# Fitting an antibody Fv to a DUF4276 domain protein

How can a binder cover a surface that sets greasy valines and prolines among charged arginines and carboxylates? Burying carbon is rewarded, but burying a charge without a partner is costly. The site lies on a DUF4276 domain-containing protein from Streptosporangiaceae. All structures and binding outcomes here are computed, not measured.

Target: MIDPITIASIVEGDGEVSALPVLLRRIAETLSVWNVRIPPPRRIPRSKLIAPGGVEDAVLQASYQVTGTGGILLLIDSDDDCPASLGPALLQRAREARGDRGTSVVLAHREFEAWFLAAAASLSGCRGLADPLDPPPDPEGIRGAKEWLSARKTDGTPYKPTVDQAGLVGAFDMEQARKAAPSFDKFWRDVERLLRGGA

Starting Fv: VH: EVQLVESGGGLVQPGGSLRLSCEASEITFDYYNMNWVRQAPGKGLEWVSIIFFDGTIQYADSVKGRFTISRDNSKNTMYLQMNSLRAEDTAVYYCARDIQLFQFDFWGQGTLVTVSS VL: QSVLTQPPSVSAAPGQKVTISCSGSSSGIRFFIASWYQQLPGTAPKLLIYDSMYRPSGIPDRFSGSKSGTSATLGITGLQTGDEADYYCGTLDFPKIEMVFGGGTKLTVL

This is the structural model for those sequences.
Amino acid sequence: MIDPITIASIVEGDGEVSALPVLLRRIAETLSVWNVRIPPPRRIPRSKLIAPGGVEDAVLQASYQVTGTGGILLLIDSDDDCPASLGPALLQRAREARGDRGTSVVLAHREFEAWFLAAAASLSGCRGLADPLDPPPDPEGIRGAKEWLSARKTDGTPYKPTVDQAGLVGAFDMEQARKAAPSFDKFWRDVERLLRGGA
Amino acid sequence: EVQLVESGGGLVQPGGSLRLSCEASEITFDYYNMNWVRQAPGKGLEWVSIIFFDGTIQYADSVKGRFTISRDNSKNTMYLQMNSLRAEDTAVYYCARDIQLFQFDFWGQGTLVTVSS
Amino acid sequence: QSVLTQPPSVSAAPGQKVTISCSGSSSGIRFFIASWYQQLPGTAPKLLIYDSMYRPSGIPDRFSGSKSGTSATLGITGLQTGDEADYYCGTLDFPKIEMVFGGGTKLTVL
């Protein structure tokens, strides 16, 4: 058996634990990459990841799961005002922690639900969302993307990340999201690089 | 080693109630999503319900409104309260640990529920 | 409603190989992941294959799994009489986020 491409993941949110593996498998299938292993993500709170040694320890532990090609994906929601400075700083710390491992590390950061807002038309009627569901003019500029989704649920239930995030990530149109959300387009390219064996 | 032990099955009349328990031996119980799966005599497996590690819940349509899943992480125990039981609910009920996205790596031995007048 | 189709039964002699199919094509189910379970007579199911193609520790390599779009396949080589069991496929029913099982396949080793 040829060793699989492994993407070991670290996430901060409860919803991402289920949603990220679904999204990664969708991307892999779209790229015709079939021998891919996606271990359950490690959930680590943002405050613990940012603290001294936090991301370094997390990356070290994740690296033991990468037995062939592939790498480590950190998925962290940026704050509204500072994705450009937090992301590079965490990425630098992560790269330093893995420098002798031979595995690729990428950092993806954005509020995950902003990607749903970017492809909102494709989610019309999905999981109780309104039909039609019109995207906002600036999806990545919306504060409170989860609340935006909850306000548009018509079935009497709020948006619940733990279950709805996975449901929406399996349904949303990834090309619409790539076109309307630069952070999703970057995420896509980073995942593609990992899937094509960055080492 | 993970062990799951179901209890609470028995004979009940239509319209009756039962409460099933699933006790886990593992101290990291609170990390996992937990599921109930049932199997009618001579039939295949049917998913019943999931309770996520954070308490979020989903049910199969066939039991929604009648069954309530819950968990007590301090006791490493999951429960299934079954109300308004019907003959179609007759089955062996298994609890199952979910490693990721409904992939069940450990199962209990099951507890039999019989709904008969 | 989503339904996974498996053959009701398969049989082969000891030492031979069999494959068991699991199809979601008529129901529109895509196999993002697939899992396979063995149920020996009178026992609880046991996980054979997870994430479509990987074996848990303790499962011999004569069991294999694969998937393609709306289908999954379990392969068993070097059949033994102890392999006589019911076999179930399972997958996530998307986007409902619910589990669905195939109807099961009875393997007879002649």

Numbering is sequential along each chain. H: marks the binder's heavy chain and L: its light chain; unprefixed residues belong to the target. Each variant is built on and compared with the baseline, the best design so far.

## L:p.Arg30Lys/L:p.Phe94Tyr

Problem: L:Arg30 forms a salt bridge with Glu29, and L:Phe94 rests against Val22, Ala166, Gly167 and Gly170. Characterise the predicted effect of these edits on binding.

Solution: Unfavourable: predicted binding suffers, and the baseline stays. Lysine loses the salt bridge, while tyrosine loses Ala166 and brings a hydroxyl to a nonpolar patch. Either could be responsible.

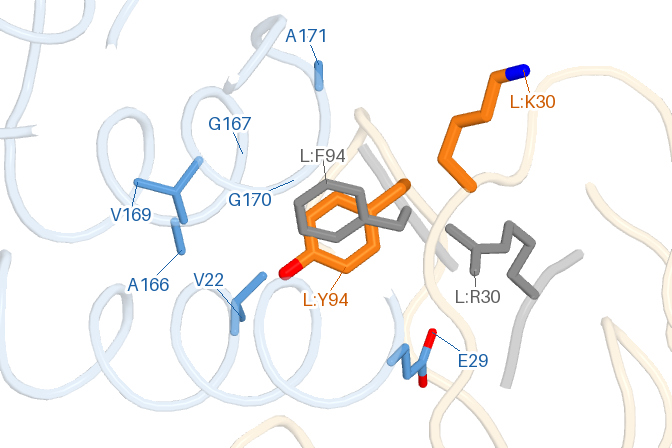
L:p.Arg30Lys/L:p.Phe94Tyr near Val22, Glu29 and Gly170, with old side chains gray, new ones orange and target residues blue. These views use one predicted model apiece and draw its polar contacts as dashes; the text goes by what most predictions agree on, which may be fewer bonds.

## H:p.Phe52Ile

Problem: H:Phe52, in CDR-H2, covers Thr162 and Val163. With isoleucine here, is the binder predicted to become less sticky?

Solution: Yes, much less sticky, and the edit is dropped. No reliable bound arrangement emerges. A branched chain may be unable to replace the ring's broad face.

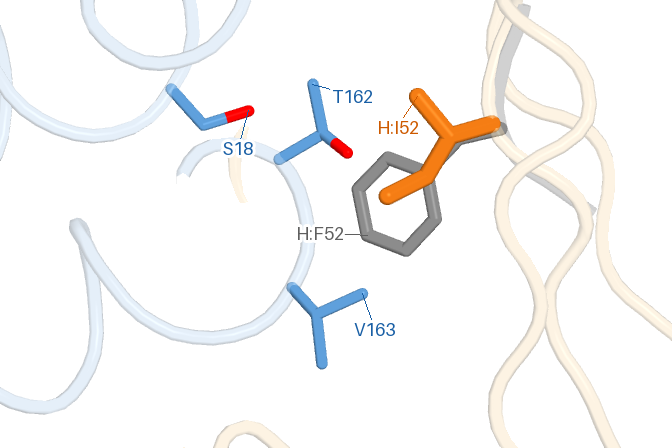
H:p.Phe52Ile beside Thr162 and Val163.

## H:p.Ile99Val/L:p.Asp51Phe

Problem: H:Ile99 grazes Pro40, and L:Asp51 forms a salt bridge with Arg25. Do these edits render the modelled binder less effective?

Solution: Yes, far less effective in the model, so neither is kept. The binder's placement becomes uncertain. Removing Arg25's charge partner is the likelier cause, though the edits are not tested separately.

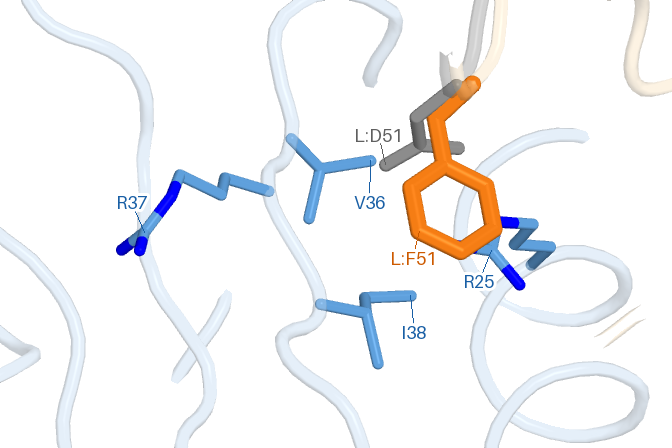
L:p.Asp51Phe near Arg25, overlaid on the baseline's pose.

## H:p.Asp54Asn

Problem: H:Asp54 hydrogen-bonds to Thr162 but lies near the like-charged Asp14. Characterise the expected effect of a neutral amide.

Solution: Strongly unfavourable: expected binding falls sharply, with no dependable docking, and aspartate stays. Its hydrogen bond, or its influence on loop shape, may outweigh the repulsion.

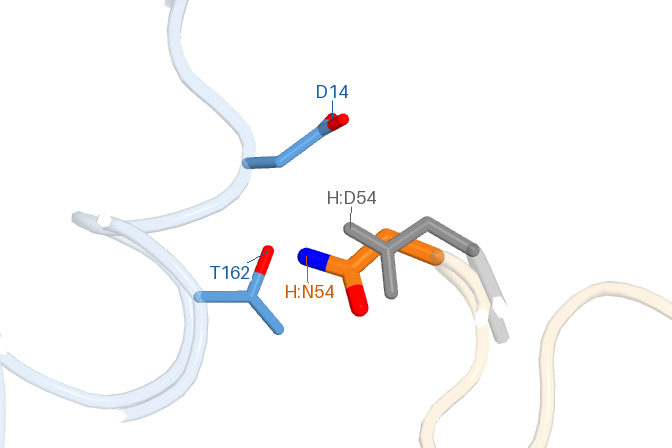
H:p.Asp54Asn near Asp14 and Thr162, overlaid on the baseline's pose.

## H:p.Leu101Gln

Problem: H:Leu101, in CDR-H3, lies against Ser18 and Val22. Does glutamine make the computed binder less sticky?

Solution: Yes, far less sticky by prediction, and leucine stays. The complex has no trustworthy geometry. An amide probably pays to shed water here without finding good partners.

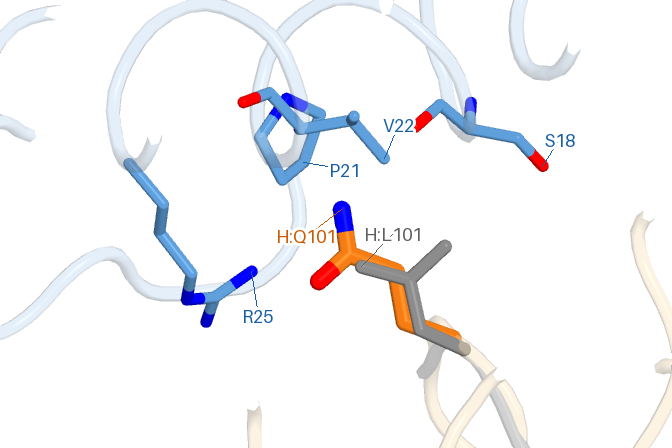
H:p.Leu101Gln near Ser18 and Val22, overlaid on the baseline's pose.

## L:p.Ile97Met

Problem: L:Ile97, in CDR-L3, touches Val163, Ala166 and Gly167. Is methionine predicted to render the binder less effective?

Solution: No, much more effective, and this becomes the baseline. Methionine keeps those contacts and reaches Arg127, perhaps because it is longer and more flexible. Neighbours shift too: H:Thr56 meets Lys160, and L:Phe31 replaces L:Phe32 against Arg26.

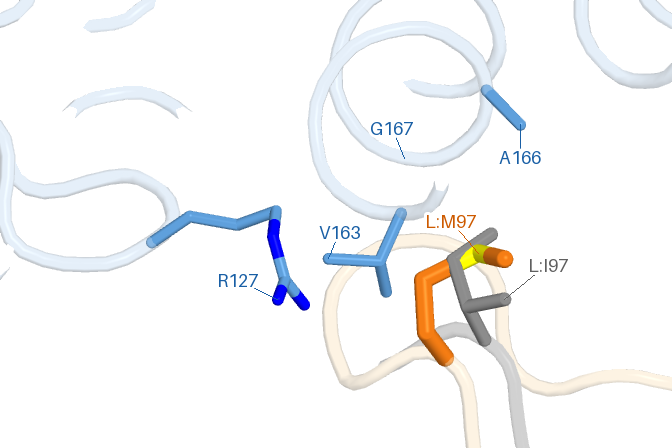
L:p.Ile97Met among Arg127, Val163, Ala166 and Gly167.

## L:p.Phe94Trp

Problem: L:Phe94 now touches Val22 and Gly170. Characterise the predicted effect of a larger ring.

Solution: Strongly unfavourable: predicted binding drops steeply, so phenylalanine stays. Tryptophan touches the same residues, while H:Thr56 loses Lys160. The contacts hardly explain so large a loss; the indole may fit awkwardly.

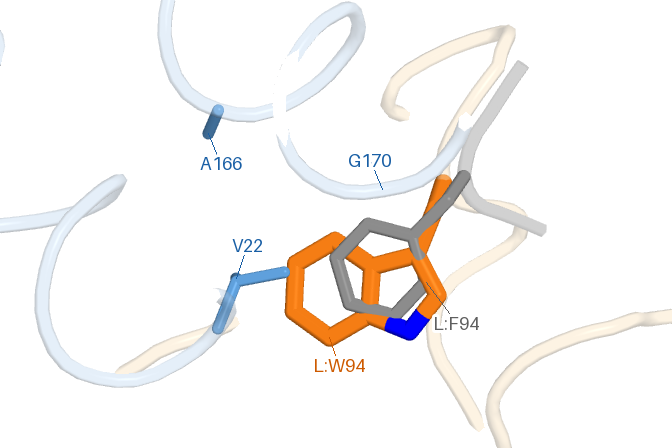
L:p.Phe94Trp beside Val22 and Gly170.

## L:p.Tyr54Met/L:p.Pro95Asp

Problem: L:Tyr54 leans on Val36 and hydrogen-bonds to its backbone and to Asn35. L:Pro95 makes a backbone hydrogen bond with Arg127. Is this variant expected to be less sticky?

Solution: No, it is predicted to be stickier, and both edits join the baseline. L:Met54 gives up the hydrogen bonds but lies along Val36 and Arg37, and L:Met53 gains Trp34. L:Asp95 keeps the backbone bond, although L:Lys96 loses its own. Nonpolar contact or an acid near Arg127 could help, but no salt bridge appears and neither edit is isolated.

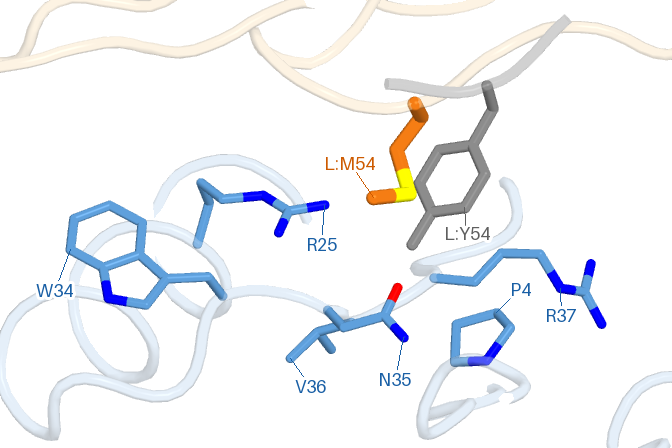
L:p.Tyr54Met near Trp34, Asn35, Val36 and Arg37.

## L:p.Phe94Ser/L:p.Asp95His

Problem: L:Phe94 spans Val22, Gly167 and Gly170, while L:Asp95 holds Arg127 by a backbone bond. Do these edits render the modelled binder less effective?

Solution: Yes, far less effective by prediction, and both are discarded. Histidine preserves the backbone bond, but serine only brushes Arg127 and Gly167. Lost nonpolar cover is a plausible cause, though the lost charge may contribute.

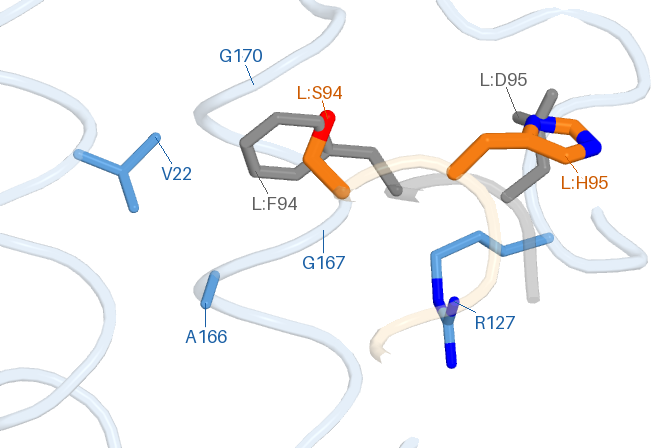
L:p.Phe94Ser/L:p.Asp95His near Val22, Arg127 and Gly167.

## H:p.Phe53Tyr/L:p.Phe31Asn

Problem: H:Phe53 touches Asp14 and Val17, and L:Phe31 lies across Arg25, Arg26 and Glu29. Characterise the computed effect of these edits.

Solution: Strongly unfavourable: computed binding suffers greatly, and the baseline stands. Tyrosine hydrogen-bonds to the Asp14 backbone but leaves Val17. Asparagine bonds to the Gly170 backbone but leaves Arg25 and Glu29. The new bonds apparently fail to repay the lost ring contacts.

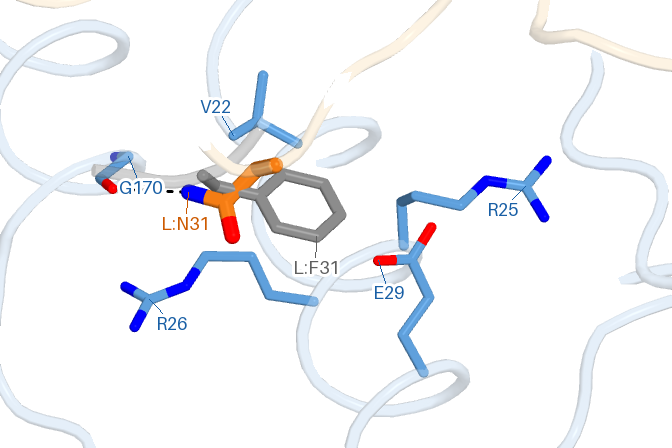
L:p.Phe31Asn near Arg25, Arg26, Glu29 and Gly170.

## L:p.Ile33Arg/L:p.Phe94Met

Problem: L:Ile33 skims Val22, which L:Phe94 covers along with Gly167 and Gly170. Is this variant predicted to be less sticky?

Solution: Yes, much less sticky, and it is set aside. No convincing bound structure forms. Arginine may be repelled by Arg25 and Arg26, or methionine may poorly replace a flat ring.

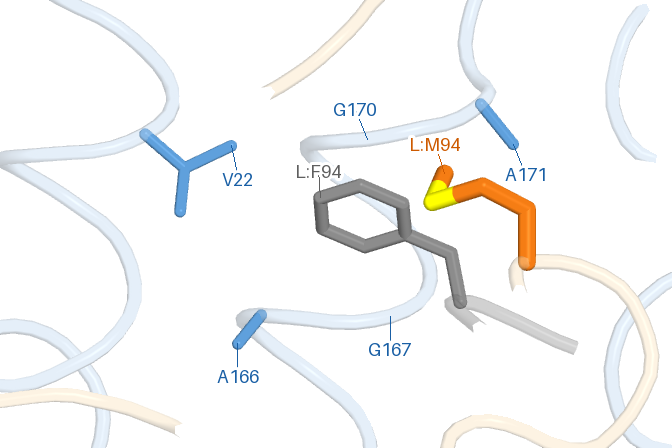
L:p.Phe94Met near Val22, Gly167 and Gly170, overlaid on the baseline's pose.

## L:p.Phe94Asp

Problem: L:Phe94 contacts Val22, Gly167 and Gly170, with Arg127 nearby. Is aspartate expected to render the binder less effective?

Solution: Yes, far less effective in the model, so the ring remains. Aspartate makes only glancing contacts and no salt bridge, while H:Phe52 and H:Gln58 lose Val163. This glycine-rich patch seems to want a flat, nonpolar partner of phenylalanine's size.

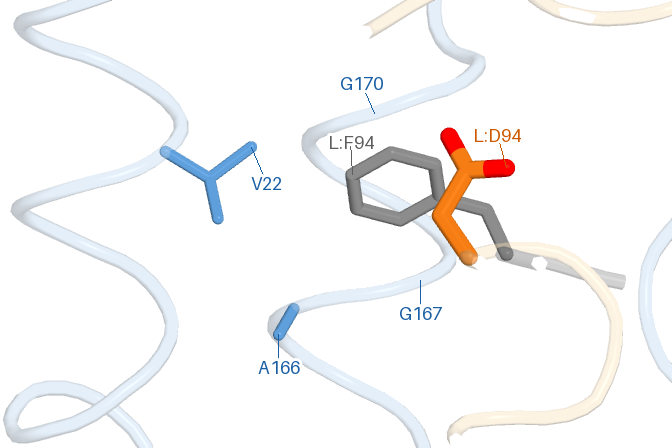
L:p.Phe94Asp near Val22, Gly167 and Gly170.

## H:p.Ile99Leu/H:p.Gln100Leu

Problem: H:Ile99 grazes Pro40, and H:Gln100 hydrogen-bonds to the Ile38 backbone. Characterise the predicted effect of two leucines.

Solution: Favourable: predicted binding improves, and both enter the baseline. The glutamine's bond disappears, but both leucines settle against Pro40, and H:Leu100 also meets Pro21. L:Lys96 regains its backbone bond with Arg127. Covering the nonpolar proline rings probably helps, with credit belonging to the pair.

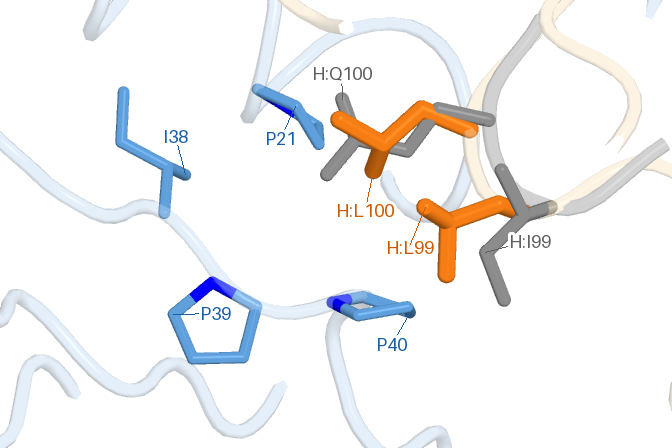
H:p.Ile99Leu/H:p.Gln100Leu near Pro21, Ile38 and Pro40.

## H:p.Gln58Asn/L:p.Met97Ile

Problem: H:Gln58 touches Val163, and L:Met97 touches Arg127, Val163, Ala166 and Gly167. Does this variant make the modelled binder less sticky?

Solution: No, about equally sticky by prediction, and the baseline is retained. Asparagine makes no lasting contact, and isoleucine keeps only Arg127 and Val163. These losses do not explain the tie. Methionine's earlier advantage may depend on context, or the edits may offset each other.

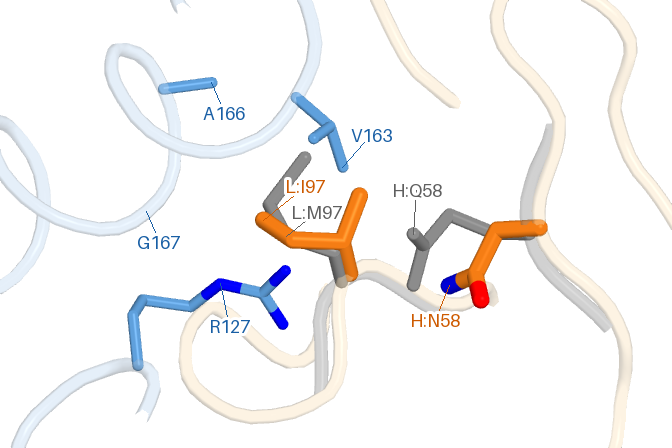
H:p.Gln58Asn/L:p.Met97Ile near Arg127 and Val163.

## H:p.Phe53Tyr/H:p.Leu101Tyr

Problem: H:Phe53 touches Asp14 and Val17, and H:Leu101 touches Ser18. Are two tyrosines predicted to render the binder less effective?

Solution: Yes, less effective, and neither is kept. H:Tyr53 retains its contacts and bonds to the Asp14 backbone, while H:Tyr101 trades Ser18 for Pro21 and Val22. The added contacts leave the decline unexplained; crowding or hydroxyl burial is possible.

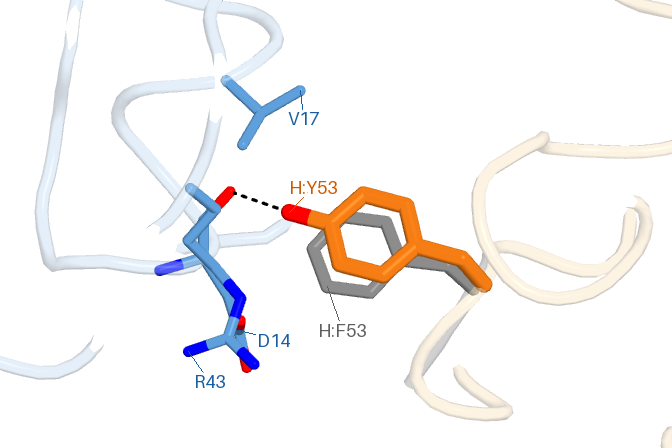
H:p.Phe53Tyr beside Asp14 and Val17.

## H:p.Asp54Tyr/L:p.Arg30Tyr

Problem: H:Asp54 hydrogen-bonds to Thr162 near Asp14, and L:Arg30 now rests on Ala171. Characterise the expected effect of these edits.

Solution: Unfavourable: expected binding suffers, and the baseline holds. H:Tyr54 touches Asp14 and Thr162 but hydrogen-bonds to Ser18 instead, and L:Tyr30 adds Cys126 and Gly170. H:Phe52 loses Thr162 and Val163, suggesting that a disturbed CDR-H2 outweighs the gains, though neither edit is isolated.

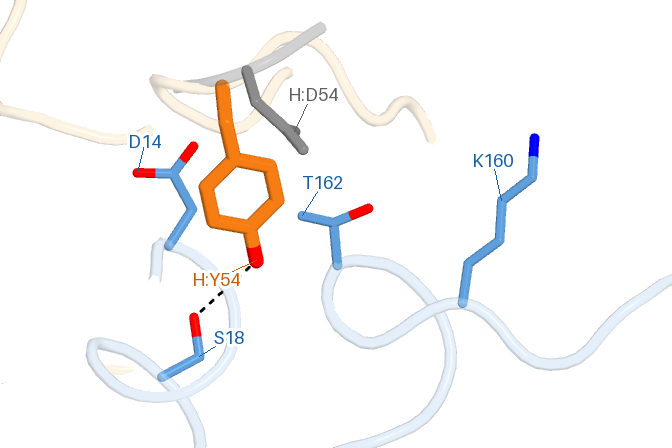
H:p.Asp54Tyr near Asp14, Ser18 and Thr162.

## What the target wants

The best design carries H:p.Ile99Leu/H:p.Gln100Leu/L:p.Tyr54Met/L:p.Pro95Asp/L:p.Ile97Met. It is predicted to bind far better than the start, through a confidently modelled interface.

Final Fv: VH: EVQLVESGGGLVQPGGSLRLSCEASEITFDYYNMNWVRQAPGKGLEWVSIIFFDGTIQYADSVKGRFTISRDNSKNTMYLQMNSLRAEDTAVYYCARDLLLFQFDFWGQGTLVTVSS VL: QSVLTQPPSVSAAPGQKVTISCSGSSSGIRFFIASWYQQLPGTAPKLLIYDSMMRPSGIPDRFSGSKSGTSATLGITGLQTGDEADYYCGTLDFDKMEMVFGGGTKLTVL

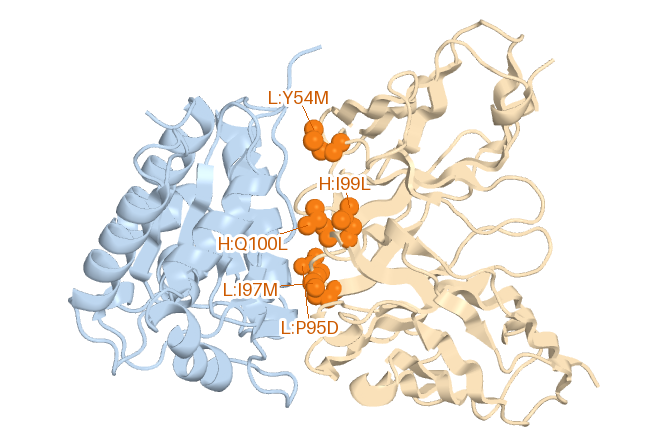
The final complex, with the target pale blue, the binder pale orange and side chains that differ from the start as orange spheres.

The predictions favour well-fitted nonpolar side chains. Single edits support H:Phe52 over Thr162 and Val163, L:Phe94 over Val22 and the glycines, and H:Leu101 by Ser18. L:Met97 suits the patch between Arg127 and Val163, though its advantage may depend on context. Paired edits support H:Leu99 and H:Leu100 at the prolines, L:Met54 along Val36 and Arg37, and phenylalanines at H:53 and L:31.

Among polar contacts, the predictions favour keeping H:Asp54 on Thr162 despite nearby Asp14 and, less certainly, L:Asp51 on Arg25 and L:Asp95 by Arg127. They disfavour shrinking, enlarging or charging L:Phe94, placing an amide at H:101, and giving up nonpolar cover merely to add a hydrogen bond.